# Mutating a nanobody against a Paludibacterium DUF930 protein

The surface this nanobody covered spans helices, strands and connecting loops, with aromatic rings set among charged side chains. It belongs to a DUF930 domain-containing protein from Paludibacterium paludis.

Target sequence, possibly one domain of the protein: MQTVLWKSVMTTVLIGITALAHADEPVKLSEAQQKRVDAAIARLKSAEDRATASAWSTAKKAAEILCGPASLRAAKKQDPSVDKVFLGDNSTESLKLVSAGRLEGRGSMRTRKGWRDMTFVCTLNPMSGKTVRVAITPTR

Starting nanobody: QVQLVESGGGLVQVGGSLRLSCVVSGSTFEGIETGWYRQAPGKRREMVADIYDDGRINYAGSVKGRFTISRDNAKKTSYLQMNNVKPEDTGVYYCRLIGRWNYWGQGTQVTVSS

Every structure and outcome here was computed by modelling the complex and assessing its interface, and none was measured. A script chose the mutations and applied them to the reference, meaning the best design so far. Numbering is sequential along each chain and follows no antibody scheme.

## Design 1: R100Y and N102S

In the binder's CDR3 loop, Arg100 rested against target Leu44, and Asn102 against target Phe86. The R100Y/N102S variant was predicted to engage the target less strongly than the starting nanobody. Ser102 kept the Phe86 contact, but Tyr100 left Leu44 and only grazed target Glu64, so lost packing may be responsible.

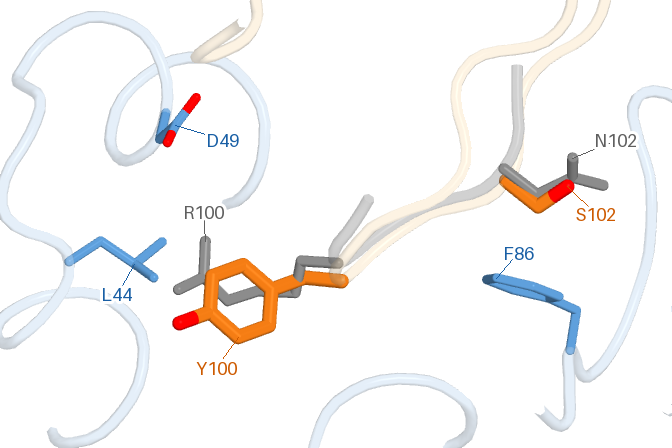
R100Y and N102S, with old side chains gray, new ones orange, and target Leu44, Asp49 and Phe86 blue. Here and below, any dashes link polar atoms that lie close in one sampled model; only those that persist from model to model count as bonds in the text.

## Design 2: G26N, S27T, Y52Q and R100Q

In CDR1, the backbones of Gly26 and Ser27 hydrogen-bonded to target Glu48, and Gly26 also to Thr52. CDR2's Tyr52 brushed target Arg110, and Arg100 lay against Leu44. Predicted affinity declined from the reference. The new residues made faint contacts at most, and binder Lys76 lost its salt bridge to Glu48, suggesting a loosened hold on that helix.

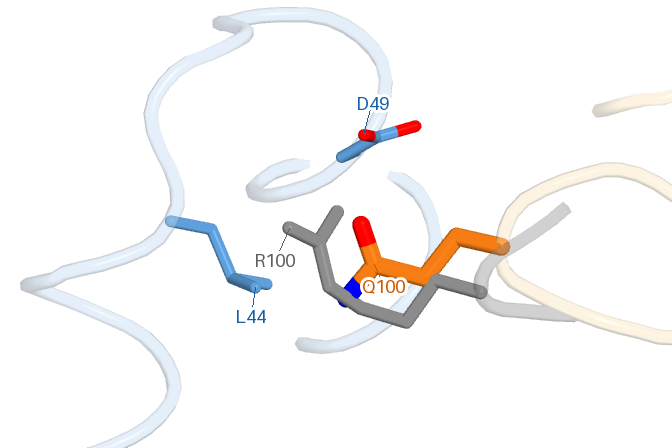
R100Q beside target Leu44 and Asp49.

## Design 3: T28V and W101G

CDR1's Thr28 skimmed target Ser46, Glu48 and Asp49, while CDR3's Trp101 nestled among target Leu44, Asp49, Thr52, Ala53, Trp56 and Glu64. The pair was a large loss for predicted binding, and the binder could not be placed reliably. Glycine has no side chain to replace the broad indole ring, which probably anchored this pose.

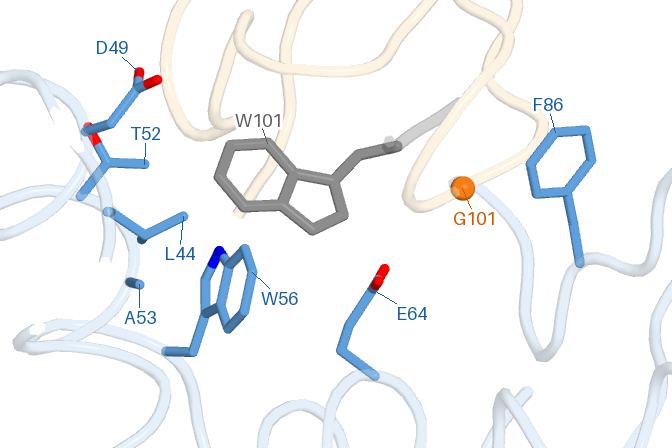
W101G among target Leu44, Asp49, Thr52, Trp56 and Glu64.

## Design 4: T28V, G99Y and Y103F

All three binder residues touched the target only lightly: Thr28 around Glu48, and in CDR3, Gly99 at Lys84 and Phe86, and Tyr103 at Thr52 and Trp56. This variant was predicted to engage the target more strongly, and it became the reference.

The binder shifted. Phe103 packed against target Thr52, Tyr99 grazed Asp49, and Val28 had no lasting partner. Binder Glu33 took over from framework Tyr37 on target Trp115, and binder Asp53 gained a salt bridge to Lys84 as Lys76 lost its own. The gain may reflect this reseating more than any single mutation.

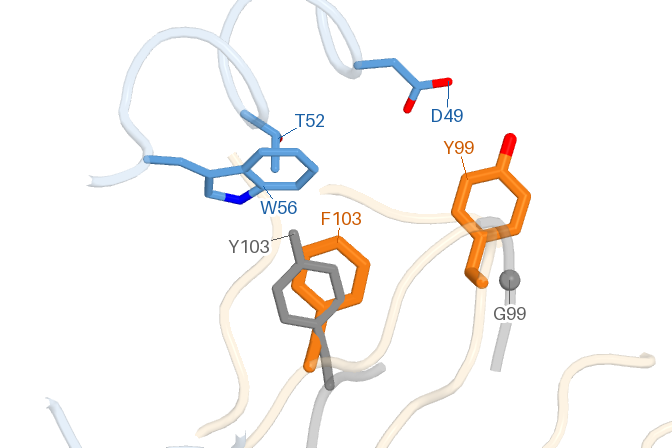
Y103F and G99Y near target Asp49, Thr52 and Trp56.

## Design 5: E33D and I98Y

CDR1's Glu33 formed a salt bridge with target Arg110 and both hydrogen-bonded to and packed against Trp115. CDR3's Ile98 lay on target Phe86 and Trp115. Predicted affinity improved, and both mutations were carried forward.

Asp33 and Tyr98 kept those partners while the pose moved again. Binder Arg96 traded target Ser108 and Trp115 for a salt bridge to Asp117, and binder Tyr52 bonded to the target backbone at Gly114. A shorter acid and a flat ring may fit this aromatic strand surface better, though neither was tested alone.

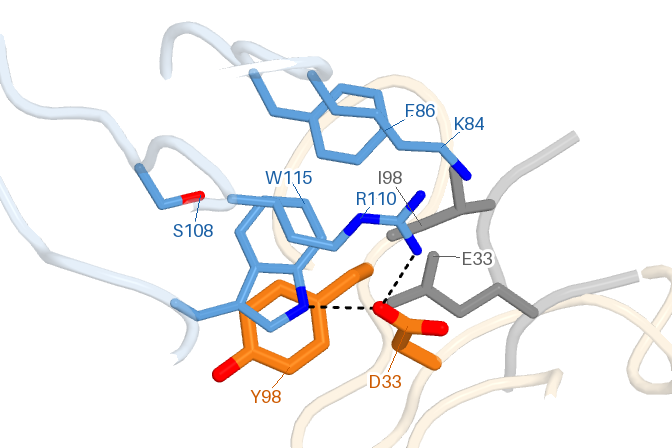
E33D and I98Y with target Phe86, Arg110 and Trp115.

## Design 6: R56P, R96D and W101S

CDR2's Arg56 brushed target Arg112, Arg96 paired with Asp117, and Trp101 now lay against target Trp56, Lys60, Gly88 and Asp89. These mutations were a large loss for predicted binding and left no dependable pose. Plausibly Asp96 repelled Asp117, although the rigid proline or the missing ring could also have mattered.

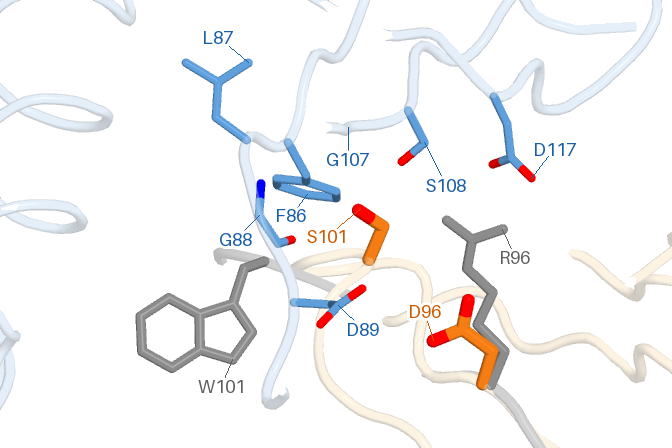
W101S and R96D, overlaid on the reference pose, near target Gly88, Asp89 and Asp117.

## Design 7: D33Y, Y98R and R100Y

Binder Asp33 held target Arg110 and Trp115, and Tyr98 covered Phe86 and Trp115. Binder Arg100 formed a salt bridge with target Asp49 and hydrogen bonds with Thr52 and Lys60. The variant was predicted to engage the target far less strongly than the reference, and its placement was uncertain. Removing an acid and adding a positive charge near Arg110 is a possible cause.

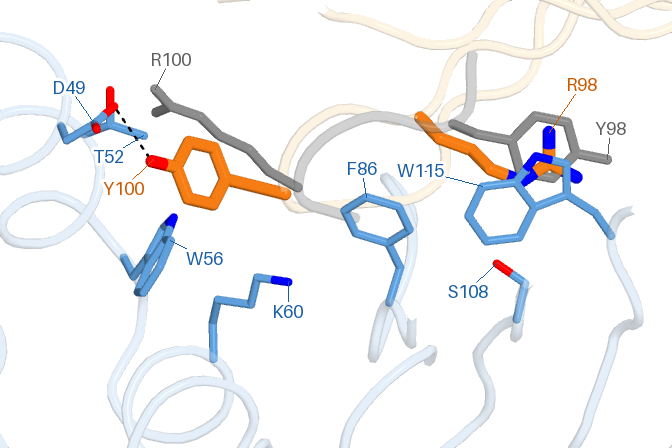
R100Y and Y98R with target Asp49, Lys60, Phe86 and Trp115.

## Design 8: R96K and Y99N

Binder Arg96 paired with target Asp117, while Tyr99 just reached Phe86. Predicted affinity fell below the reference. Asn99 remained marginal and Lys96 lost the salt bridge, although framework Tyr37 picked up Asp117. Positive charge alone seems insufficient here, perhaps because lysine lacks arginine's reach and forked tip.

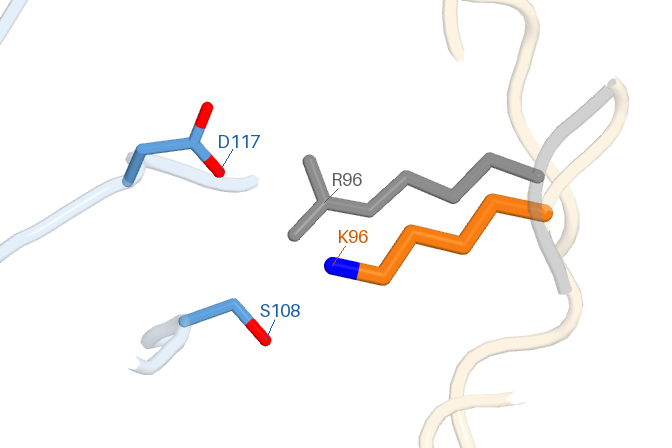
R96K beside target Ser108 and Asp117.

## Design 9: R56Q, R100N, N102T and F103Q

Binder Arg56 skimmed target Arg112, and Arg100 held Asp49, Thr52 and Lys60. Binder Asn102 bonded to target Gly88, Asn90 and Ser108, and Phe103 leaned on Asn90. The set was a loss for predicted binding. Gln56 gained a bond to the Arg112 backbone, but Asn100 and Gln103 made only glancing contacts, and Thr102 kept just the Asn90 bond. The CDR3 losses apparently outweighed the gains in CDR2.

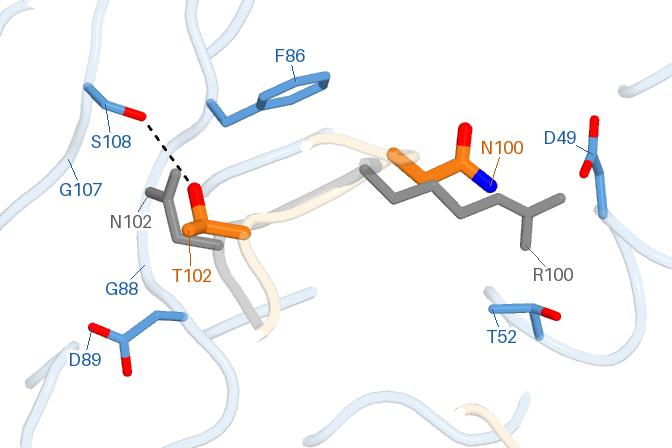
N102T and R100N near target Asp49, Thr52, Gly88 and Ser108.

## Design 10: D33R, Y99I and F103V

Binder Asp33 engaged target Arg110 and Trp115, Tyr99 grazed Phe86, and Phe103 rested on Asn90. This variant was predicted to bind far less strongly than the reference. No trustworthy pose emerged, but an arginine facing Arg110 would be expected to turn attraction into repulsion.

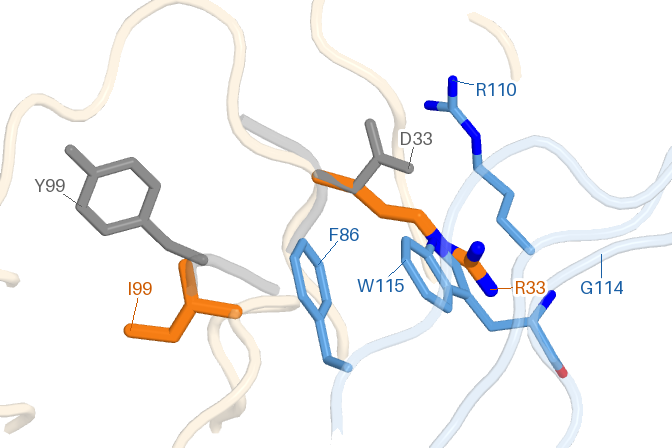
D33R and Y99I, overlaid on the reference pose, with target Phe86, Arg110 and Trp115.

## Design 11: Y52H and N102V

Binder Tyr52 bonded to the backbone of target Gly114, while Asn102 ran along the target's Gly88–Asn90 loop and bonded to Ser108. Computed affinity declined from the reference. His52 packed against target Arg110 instead. Val102 touched Phe86 and Asp89 and kept the Asn90 bond, but lost those to Gly88 and Ser108. The new packing probably did not repay the missing hydrogen bonds.

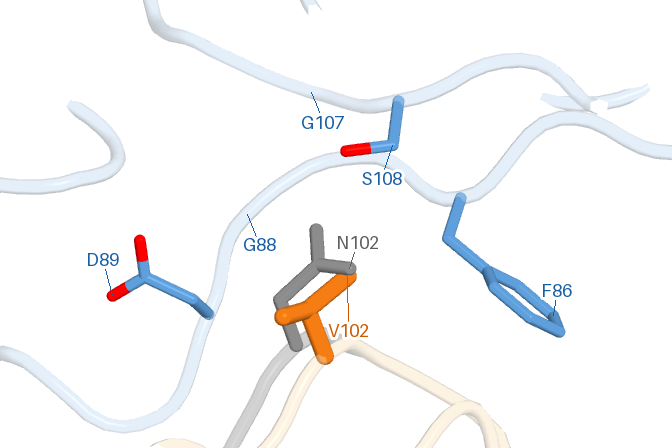
N102V with target Phe86, Gly88, Asp89 and Ser108.

## Design 12: D33F, R100M and W101N

Binder Asp33 and Arg100 formed salt bridges with target Arg110 and Asp49, respectively, and Trp101 lay between the target's Trp56, Lys60 and Gly88–Asn90 loop. The combination was a large loss for modelled binding. Phe33 still met Trp115, Met100 met Trp56 and Asn101 bonded to Lys60, yet both salt bridges were gone, a likely cost of using uncharged side chains.

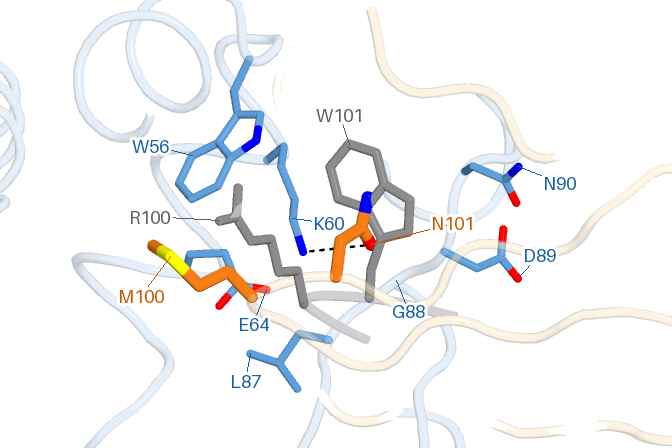
W101N and R100M near target Trp56, Lys60 and Asp89.

## Design 13: T34I, W101G, N102T and F103Y

CDR1's Thr34 had no stable target partner. Binder Trp101, Asn102 and Phe103 lined the Gly88–Asn90 loop, with Trp101 also on target Trp56 and Lys60. The variant was predicted to engage the target less strongly than the reference. Ile34 stayed uninvolved, and Thr102 and Tyr103 still held the loop. However, Gly101 offered little contact and the bond to target Ser108 disappeared, either of which could explain the drop.

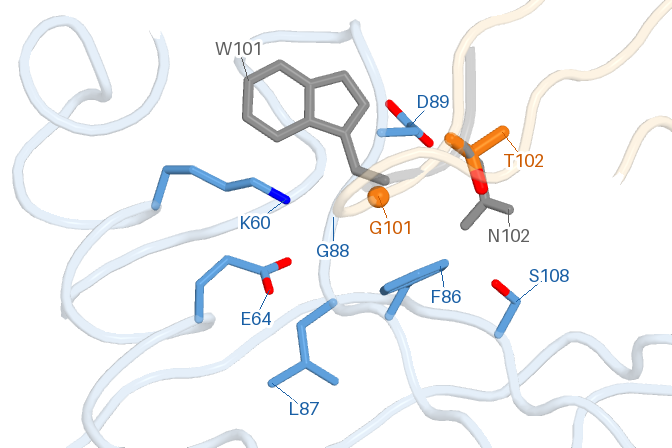
N102T and W101G with target Lys60, Gly88, Asp89 and Ser108.

## Design 14: D53T and F103L

CDR2's Asp53 formed a salt bridge with target Arg110, and Phe103 lay on Asn90. Predicted affinity dropped relative to the reference. Leu103 preserved the packing, whereas Thr53 lost touch with the target, making the missing acid the likelier cause.

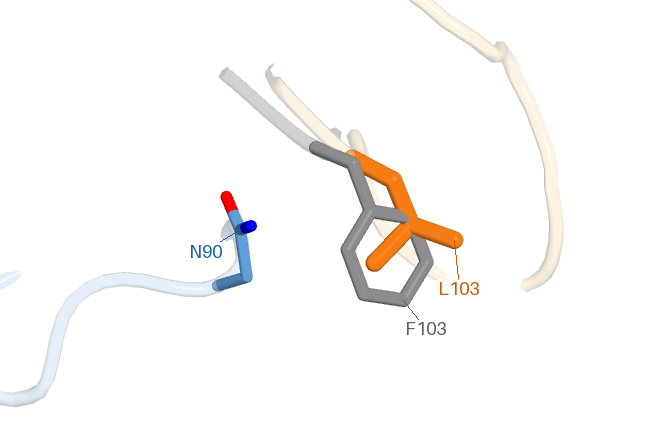
F103L beside target Asn90.

## Design 15: I32S, R100Y, W101G and N102S

CDR1's Ile32 made no lasting contact. Binder Arg100 held target Asp49, Thr52 and Lys60, Trp101 covered Trp56, Lys60, Gly88 and Asp89, and Asn102 bonded to Gly88, Asn90 and Ser108. Together the mutations were a gain for predicted binding, and this design became the reference.

Tyr100 packed against target Trp56 and Glu64, the Gly101 backbone bonded to Glu64, and Ser102 kept the backbone bonds to Gly88 and Asn90. Ser32 stayed uninvolved, while binder Val28 reached target Glu48. All three CDR3 mutations had appeared in losing designs. Possibly, in the shifted pose, glycine made room for tyrosine to take over the tryptophan's job on Trp56.

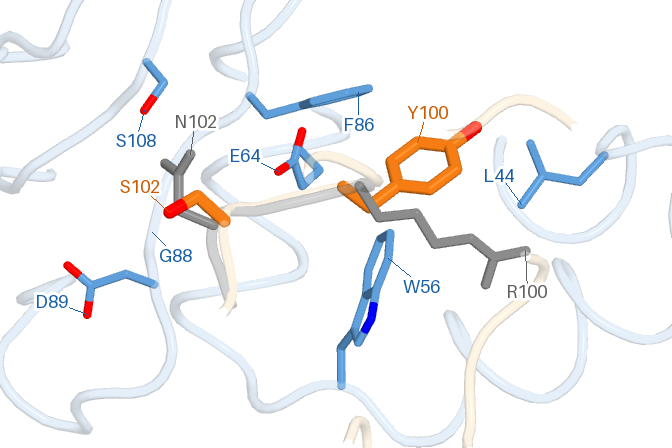
R100Y and N102S with target Trp56, Glu64, Gly88 and Asp89.

## Design 16: Y100K and F103N

Binder Tyr100 lay against target Trp56 and Glu64, and Phe103 against Asn90. The variant was predicted to engage the target far less strongly than the reference. Lys100 kept Trp56 but lost Glu64 despite its complementary charge, and Asn103 scarcely reached Asn90. CDR2 also lost salt bridges to target Asp83 and Lys84, so the rings may have steadied the wider interface.

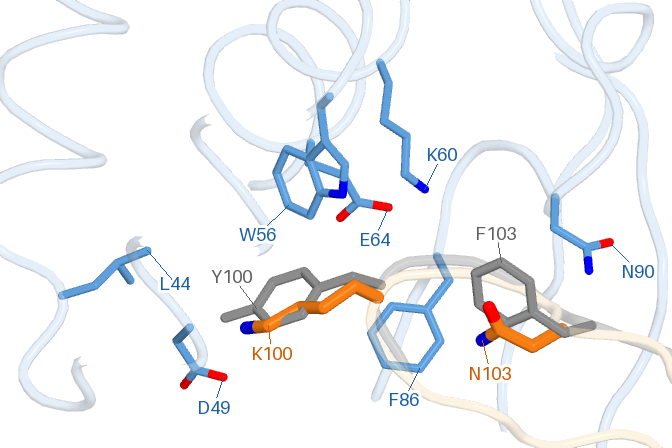
Y100K and F103N near target Trp56, Glu64 and Asn90.

## Design 17: D33Q, N58F, Y98F and Y99E

Binder Asp33 held target Arg110 and Trp115, CDR2's Asn58 touched Lys113, Tyr98 covered Phe86, Ser108 and Trp115, and Tyr99 bonded to Asp49. Predicted affinity declined steeply from the reference. Gln33 reduced the Arg110 salt bridge to a hydrogen bond, Phe58 disengaged, and Phe98 lost Ser108. Glu99 left Asp49, perhaps repelled, and CDR2 lost bonds to the target backbone. The cost was probably shared.

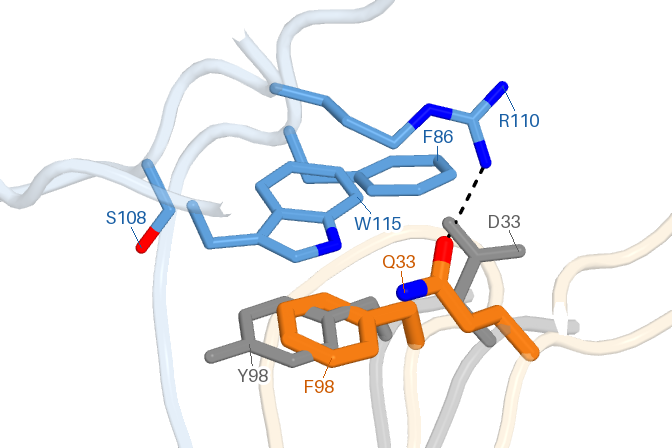
Y98F and D33Q with target Phe86, Ser108, Arg110 and Trp115.

## Design 18: R96K, Y100Q and F103G

Binder Arg96 bonded to target Ser108 and Asp117, Tyr100 covered Trp56 and Glu64, and Phe103 met Asn90. This trio was a large loss for predicted binding. Lys96 found no stable partner, Gln100 packed only against target Lys60, and Gly103 hardly touched Asn90. The smaller side chains apparently could not span the same gaps.

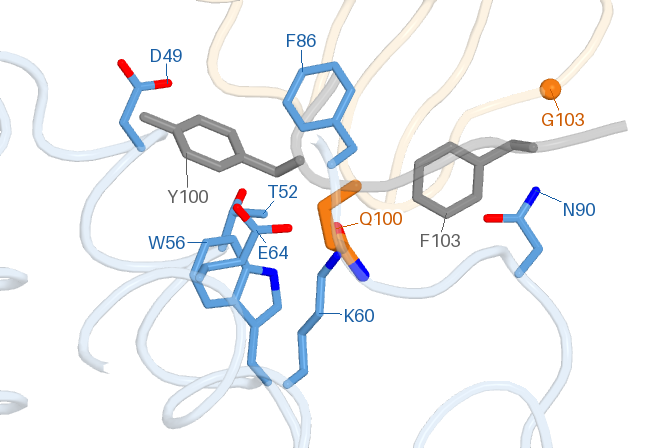
Y100Q and F103G near target Trp56, Lys60, Glu64 and Asn90.

## The resulting nanobody

Design 15 was the best overall, with predicted binding far better than the start. It carried T28V, G99Y and Y103F from design 4, E33D and I98Y from design 5, and its own I32S, R100Y, W101G and N102S. Its interface was modelled with confidence.

Final sequence: QVQLVESGGGLVQVGGSLRLSCVVSGSVFEGSDTGWYRQAPGKRREMVADIYDDGRINYAGSVKGRFTISRDNAKKTSYLQMNNVKPEDTGVYYCRLYYYGSFWGQGTQVTVSS

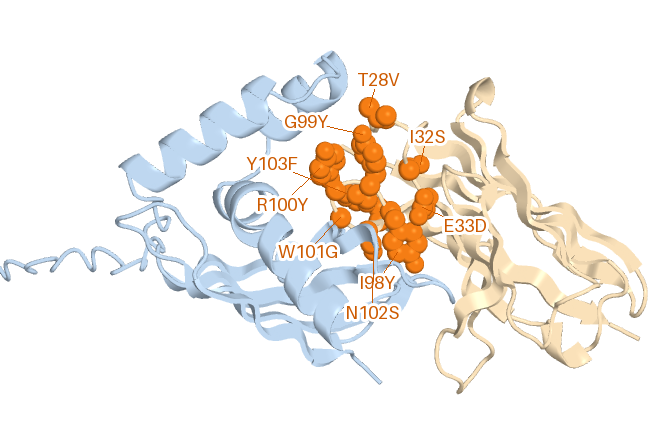
The whole final complex, with the target pale blue, the binder pale orange, and side chains that differ from the start as orange spheres.

## What this target wants from a binder

On the target's strands, the predictions favor matched charges around an aromatic contact. Binder Asp33 and Asp53 faced target Arg110, binder Arg96 reached Asp117, and binder Tyr98 lay on Phe86 and Trp115. Nearby, binder Tyr52 hydrogen-bonded to the target's loop backbone at Thr111 and Gly114.

Along the rest of CDR3, they favor rings flanking small residues: Tyr99 on target Asp49, Tyr100 on Trp56 and Glu64, and Phe103 on Asn90, with Gly101 and Ser102 bonding through their backbones.

They argue against removing the acids at binder positions 33 and 53, replacing Arg96 even with lysine, or stripping the rings from 100 and 103. Losing Trp101 was favorable only in the design that also put tyrosine at 100. Because every design changed several residues, these preferences are inferences, and they may hold only in this pose and with these neighbors.